Designing a minibinder against a META domain protein

A tyrosine on a beta strand presents a broad aromatic ring to anything that approaches this site. It belongs to our target, a META domain-containing protein from Lichenihabitantaceae, and its partner here is a 66-residue minibinder. The structures are predictions, and every outcome comes from a computed assessment of the interface, with no laboratory measurement behind it.

Target sequence: MERAAAQIGAKVRKQEEKAPTPSGPVEQQFPFGATWILADLGGKSIGGDAPSFNLDDKLRAVGFGGCNTFSMSLYPIKEQKLAAGSIAMTRKTCGKEIDDTEHTMLVTLHSLPKWHLESNGDLTVSGVGGTLRFKRGL

Starting binder: SEKYTKEEFKKLVLEELKKKYPDISDEQLEKARKYLKEGPNFDSYDKEDIKAFLLFLIDRIFGEEQ

Co-folded model of the target and the binder:
Amino acid sequence: MERAAAQIGAKVRKQEEKAPTPSGPVEQQFPFGATWILADLGGKSIGGDAPSFNLDDKLRAVGFGGCNTFSMSLYPIKEQKLAAGSIAMTRKTCGKEIDDTEHTMLVTLHSLPKWHLESNGDLTVSGVGGTLRFKRGL
Amino acid sequence: SEKYTKEEFKKLVLEELKKKYPDISDEQLEKARKYLKEGPNFDSYDKEDIKAFLLFLIDRIFGEEQ
Repeated sequence: MERAAAQIGAKVRKQEEKAPTPSGPVEQQFPFGATWILADLGGKSIGGDAPSFNLDDKLRAVGFGGCNTFSMSLYPIKEQKLAAGSIAMTRKTCGKEIDDTEHTMLVTLHSLPKWHLESNGDLTVSGVGGTLRFKRGL
Repeated sequence: SEKYTKEEFKKLVLEELKKKYPDISDEQLEKARKYLKEGPNFDSYDKEDIKAFLLFLIDRIFGEEQ
């Protein structure tokens, strides 16, 4: 599979050299191993064959964008952010609405987004494309 | 877009880590090697993968208690 995923102008935030400063509120731990199914994008409910991903503890994310299957390195880092490597994905097209949702999700994942585990078990991921809300797959 | 093998990726990540942190300890380097050994397993890697994994390593090595 070629890494022909949408080119993302995601900012890789460069960290200047600094000493660790371990003060502040308790950060959550990313819940590896679960499948996350996109339920909402920017307030719009997602139905049907919804996008999804699974991030394992080897930091490999594998998923479905609504049209294409994809894989990427996805790294939980401090401040509850996600750093992403290049996206490898299939090259199908599935119409404007599905393709736009796929593009927006992947661009957001690649934008150094912030994640948060909600009290109801949902995972939110917020970045340049807005807020992605995922439900845990059962 | 230049592509690297896993061995090339590991070497380049460690070189960049040592370049950014010339005073990095042997213990910190060993921690970095452990993360690289257990890191993502792709057919090939590019510069975006190196940048992303560097951010991860910096966070894990310097953002966690040593």

That tyrosine is Y75. In the starting model, the binder's third helix lays A52, F53 and F56 against it, while the preceding loop brings P40 and F42 to the same strand. Binder D46 and D49 hydrogen bond to target S86, and farther along the helix D59 reaches the backbone of target K78. Each candidate carries one or more substitutions in the binder and is compared with the parent sequence, meaning the best design so far.

1. G to V at position 63 leaves the modelled interface about as good as before. Neither residue keeps a steady hold on the target from this spot late in the third helix. The pose shifts and binder L55 gains contact with target L112, but with no net benefit the parent sequence stays.

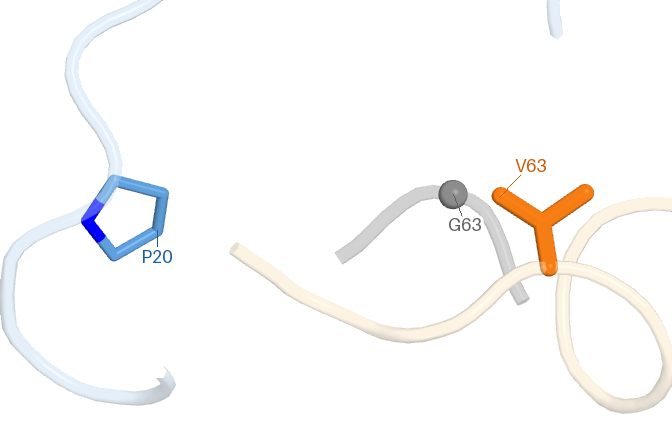
G to V at position 63 near target P20, with the old residue in gray, the new one in orange and the target in blue. Throughout, dashed lines are the polar contacts of just the one model drawn; a bond that most other predictions lack is treated as absent in the text.

2. With F to P at position 53, the modelled interface deteriorates. F53 rests against target Y75, whereas the proline candidate cannot be placed reliably on the target. Proline both removes an aromatic ring and tends to disrupt a helix, and either could be responsible.

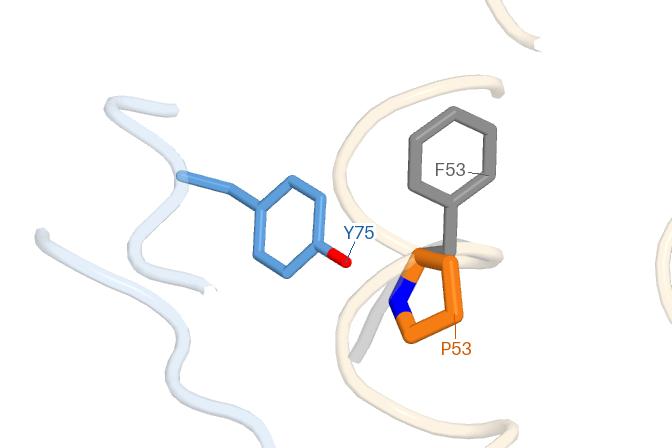
F to P at position 53 beside target Y75, overlaid on the parent's pose.

3. E to K at position 38, together with D to L at position 49, is predicted to diminish binding. E38, in the second helix, only grazes target K58, but D49 forms a salt bridge with target R3 and a hydrogen bond to the S86 backbone. The candidate has no convincing bound position. Leucine's inability to make those polar contacts is a plausible cause, though the two substitutions cannot be separated.

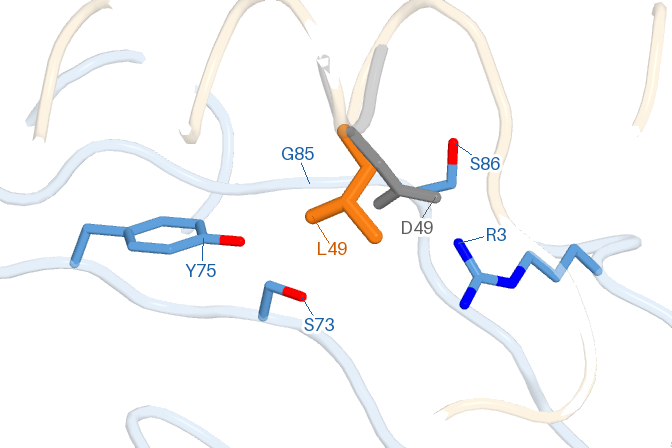
D to L at position 49 on the parent's pose, with target R3, Y75 and S86.

4. Predicted affinity is lower with E to Y at position 48 and D to Y at position 49. In the parent sequence, E48 lies against target H110 while D49 engages target R3 and S86. With both acids replaced by bulky rings, the binder's placement becomes uncertain, perhaps through lost charge or crowding.

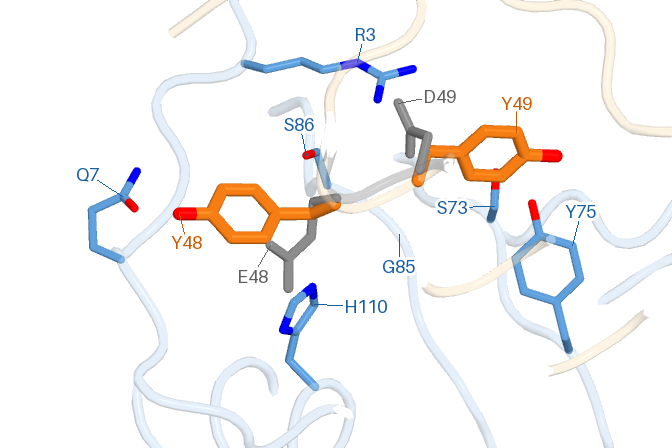
E to Y at position 48 and D to Y at position 49 on the parent's pose, near target R3, S86 and H110.

5. F to I at position 56 lowers predicted affinity. The phenylalanine sits against target L59 and Y75, and no dependable pose emerges with isoleucine. Hydrophobicity alone seems insufficient, since a shorter, branched side chain probably cannot cover the surface that a flat ring does.

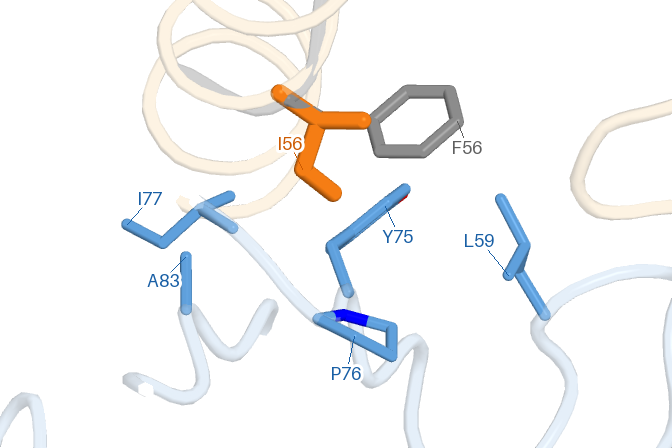
F to I at position 56 on the parent's pose, among target L59, Y75 and I77.

6. With F to Q at position 42, the modelled interface improves greatly. The loop phenylalanine leans on target M72 and S73. In a shifted pose, glutamine hydrogen bonds to target R60 and S73 and also rests against that arginine, while binder P40 loses contact with S73. An amide can both donate and accept hydrogen bonds, which likely suits this polar patch better than a nonpolar ring. This candidate becomes the parent sequence.

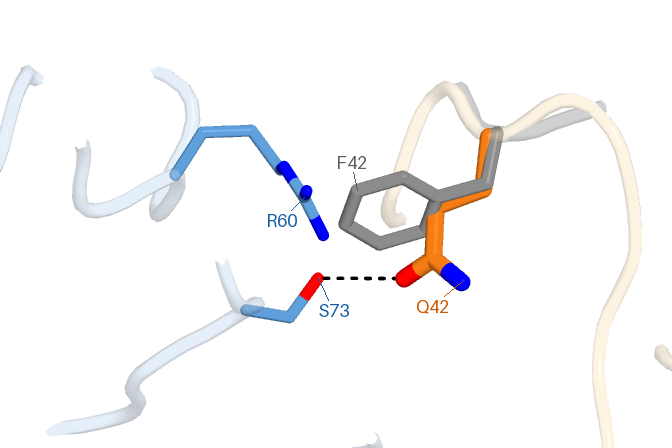
F to Q at position 42 with target R60 and S73, the old binder overlaid on the new pose.

7. E to F at position 48 makes little difference to predicted binding and is not kept. The pose moves, but the ring touches target H110 just as glutamate does, suggesting that this contact does not depend on a negative charge.

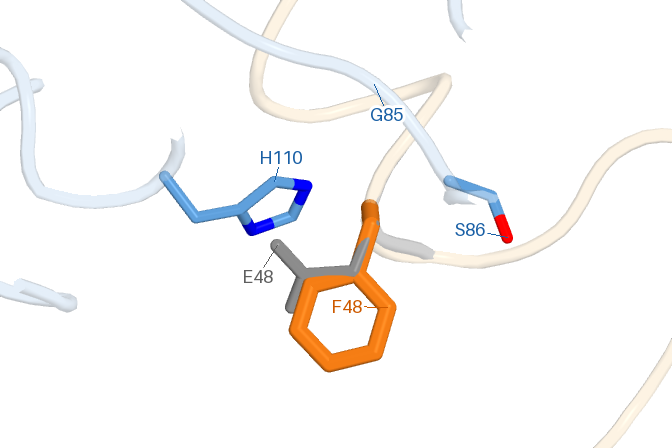
E to F at position 48 near target G85, S86 and H110, shown in the new pose.

8. G to V at position 39 is predicted to boost binding. Neither loop residue makes lasting contact with the target, but neighbouring P40 now settles against target R60 and S73, while binder L55 loses touch with target A83. Valine allows fewer backbone shapes than glycine, so it may help indirectly by steadying the loop. V39 joins Q42 in the parent sequence.

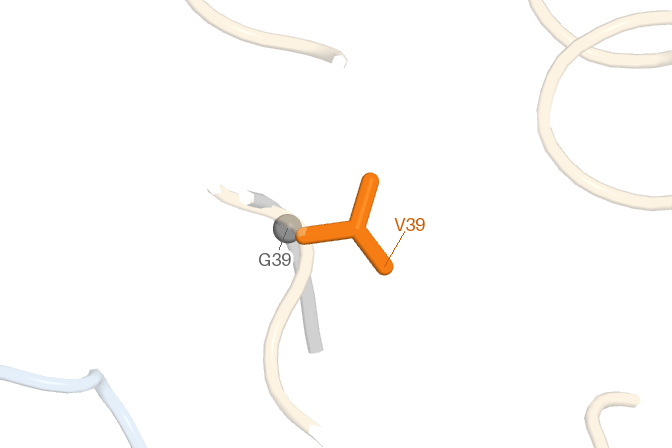
G to V at position 39, with no target residue near enough to draw.

9. Combining D to Y at position 46 with D to I at position 59 makes predicted affinity much lower. D46 hydrogen bonds to target S86, and D59 lies against target I77 and K78 while bonding to the K78 backbone. The candidate finds no reliable docking position. Isoleucine's side chain cannot make that backbone bond and tyrosine may fit poorly near S86, but the share due to each is unknown.

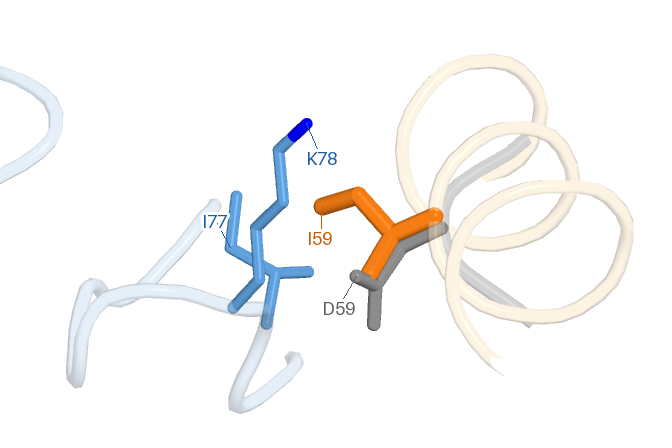
D to I at position 59 on the parent's pose, beside target I77 and K78.

10. The modelled interface improves with N to E at position 41 and F to Y at position 56. Loop residue 41 only brushes target R60 before and after, and Y56 keeps the phenylalanine's contacts with target L59, Y75 and I77. As the pose shifts, the binder's own R60 loses its hydrogen bond to the target P76 backbone. The contacts do not explain the gain, although glutamate might attract the target's arginine while tyrosine preserves the ring. Both substitutions are carried forward, and neither can be credited alone.

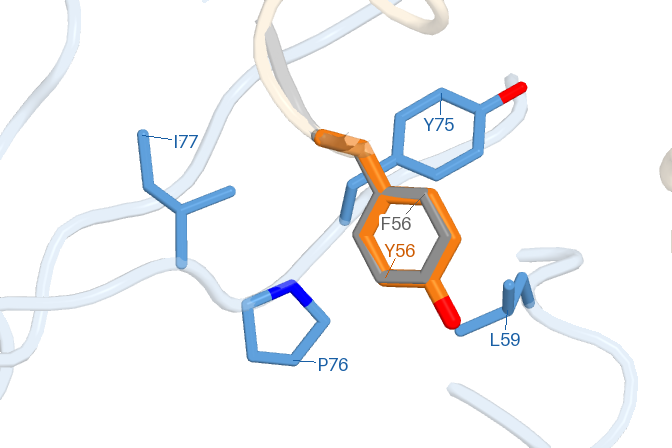
F to Y at position 56 among target L59, Y75, P76 and I77, shown in the new pose.

11. Predicted affinity holds steady with E to L at position 65. This glutamate near the binder's end skims target K18, and leucine finds no consistent partner in the altered pose. There seems to be little here to lose, and the parent sequence keeps E65.

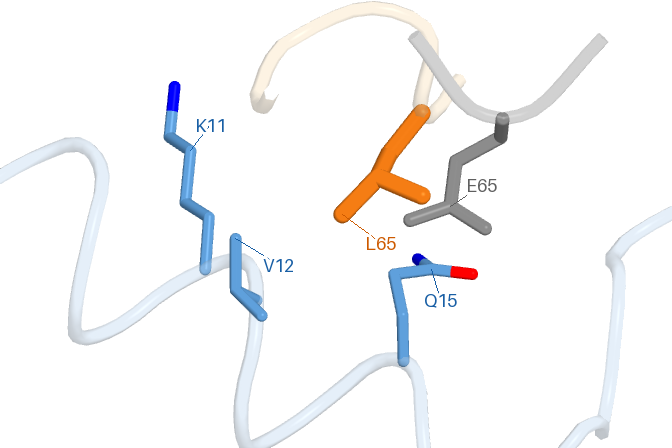
E to L at position 65 with target K11, V12 and Q15, shown in the new pose.

12. E to Y at position 48 leaves predicted binding essentially unchanged and is not adopted. E48 now rests against target S86, as does tyrosine after a shift in pose. This tolerance points to the loss of D49 as the likelier problem in candidate 4, although the parent sequence has changed since then.

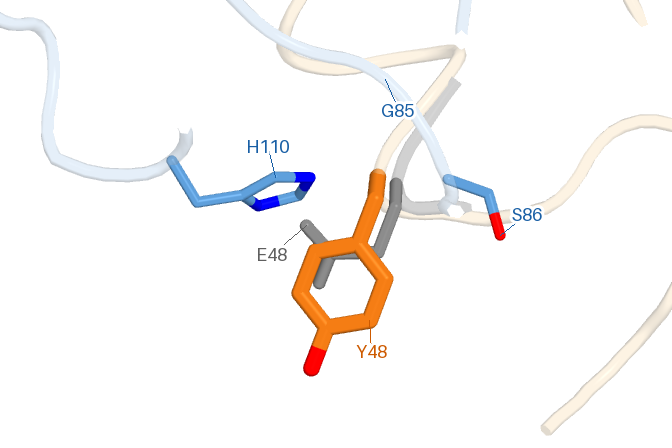
E to Y at position 48 near target G85, S86 and H110.

13. With F to M at position 62, the modelled interface neither improves nor deteriorates. The binder repositions, but neither the ring nor the flexible methionine steadily engages the target from this part of the third helix. F62 stays.

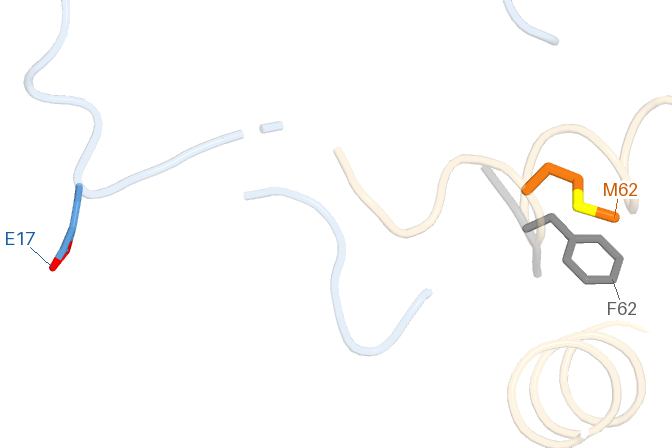
F to M at position 62 near target E17.

14. E to L at position 38 has no clear effect on predicted affinity, so the parent sequence stands. The pose changes, with neither side chain in sustained contact with the target. The acid appears dispensable, which fits D49 being the important loss in candidate 3, though leucine cannot tell us what lysine does here.

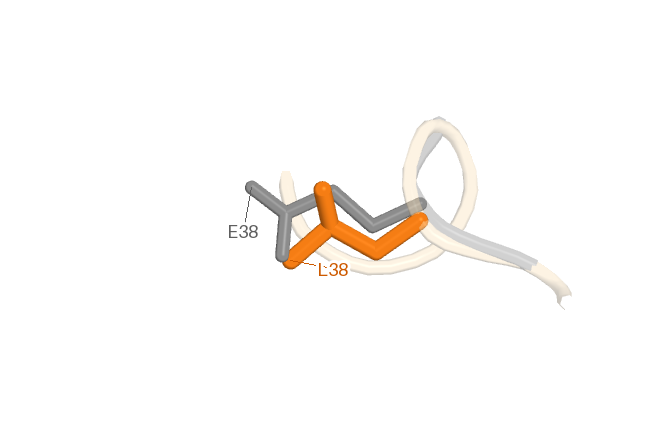
E to L at position 38, with no target residue within drawing range.

15. F to L at position 62 gives about the same predicted affinity and is also left behind. Again the pose moves without this position gaining a steady target contact. Taken with methionine, the result suggests that several hydrophobic side chains serve equally well.

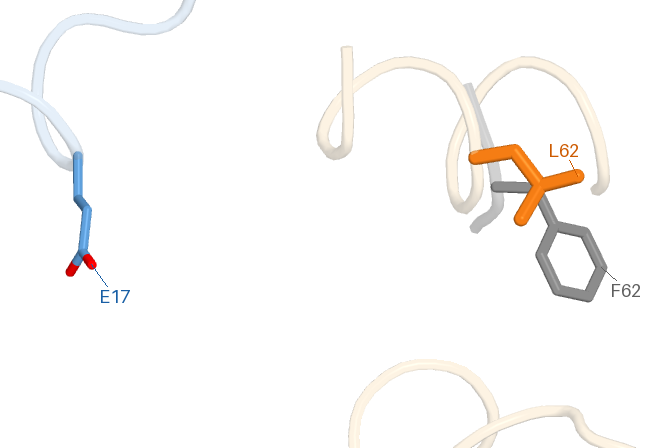
F to L at position 62 near target E17.

16. After D to H at position 46, the modelled interface is on a par with that of the parent sequence, which is retained. Histidine touches target S86 without aspartate's hydrogen bond, while in the adjusted pose binder D49 gains a hydrogen bond to that serine, possibly compensating. Aspartate is thus replaceable here, which casts suspicion on the loss of D59 in candidate 9 without clearing the tyrosine at 46.

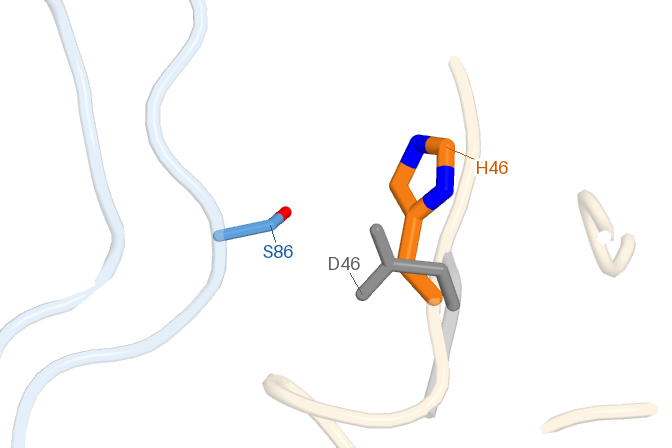
D to H at position 46 beside target S86.

17. G to K at position 63 is predicted neither to boost nor to diminish binding, and glycine stays. Despite a shift in pose, the long, charged side chain finds no stable partner on the target. As with valine, this position seems to contribute little.

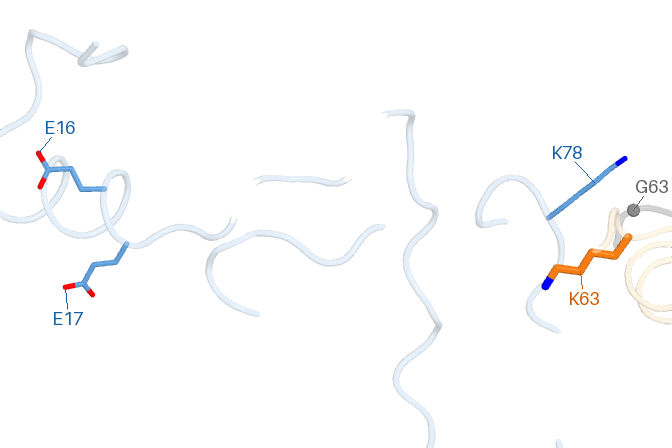
G to K at position 63 with target E16, E17 and K78.

18. With E to L at position 48 and D to Y at position 49, the modelled interface deteriorates sharply. Both acids contact target S86 in the parent sequence, with D49 bonding to its backbone, and the candidate has no trustworthy pose. Because position 48 accepts phenylalanine or tyrosine on its own, replacing D49 is the likelier cause, though that change is never tested alone.

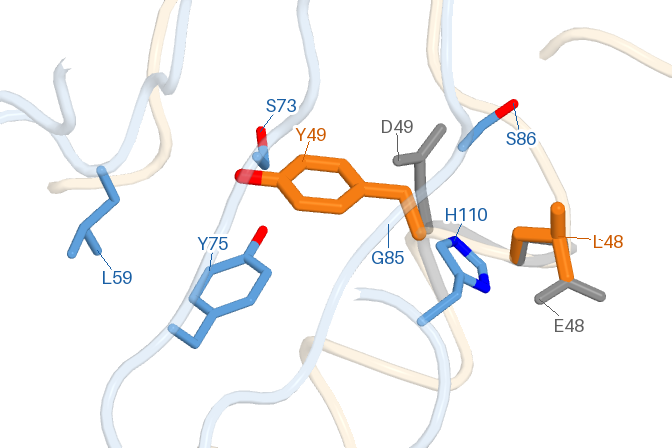
E to L at position 48 and D to Y at position 49 on the parent's pose, near target Y75, S86 and H110.

The best design overall is candidate 10, whose interface is confidently modelled and predicted to be far better than the starting one. It carries G to V at position 39, N to E at position 41, F to Q at position 42 and F to Y at position 56.

Final binder: SEKYTKEEFKKLVLEELKKKYPDISDEQLEKARKYLKEVPEQDSYDKEDIKAFLLYLIDRIFGEEQ

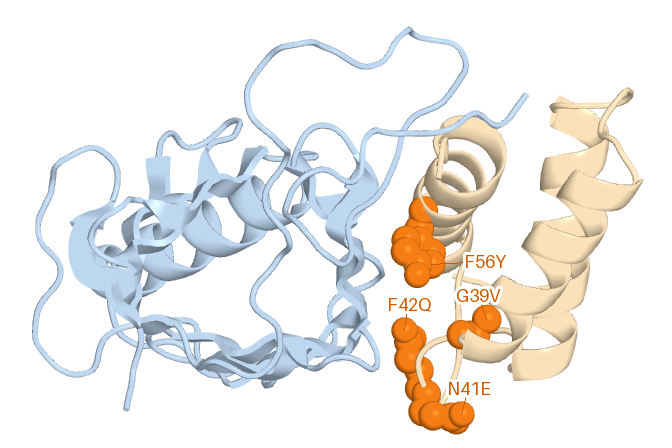
The final complex, with the target in pale blue, the binder in pale orange and side chains that differ from the start as orange spheres.

The predictions favor a binder that surrounds target Y75 with close packing. Binder P40, A52, F53 and Y56 all meet that ring, and L55 covers target A83 and L112. Aromatic side chains are preferred over the alternatives tried at 53 and 56, so avoid proline at the former and isoleucine at the latter. In the loop, the clearest predicted gain comes from glutamine at 42, which offers hydrogen bonds to target R60 and S73. Valine at 39 helps, apparently indirectly, while E41 is supported only in combination with Y56.

The models also favor keeping the short acids at 49 and 59, which hydrogen bond to the target backbone at S86 and K78. Every candidate that swaps either for a hydrophobic or aromatic residue has lower predicted affinity, though each carries a second substitution too. By contrast, the single substitutions tried at 38, 46, 48, 62, 63 and 65 are tolerated but bring no predicted gain.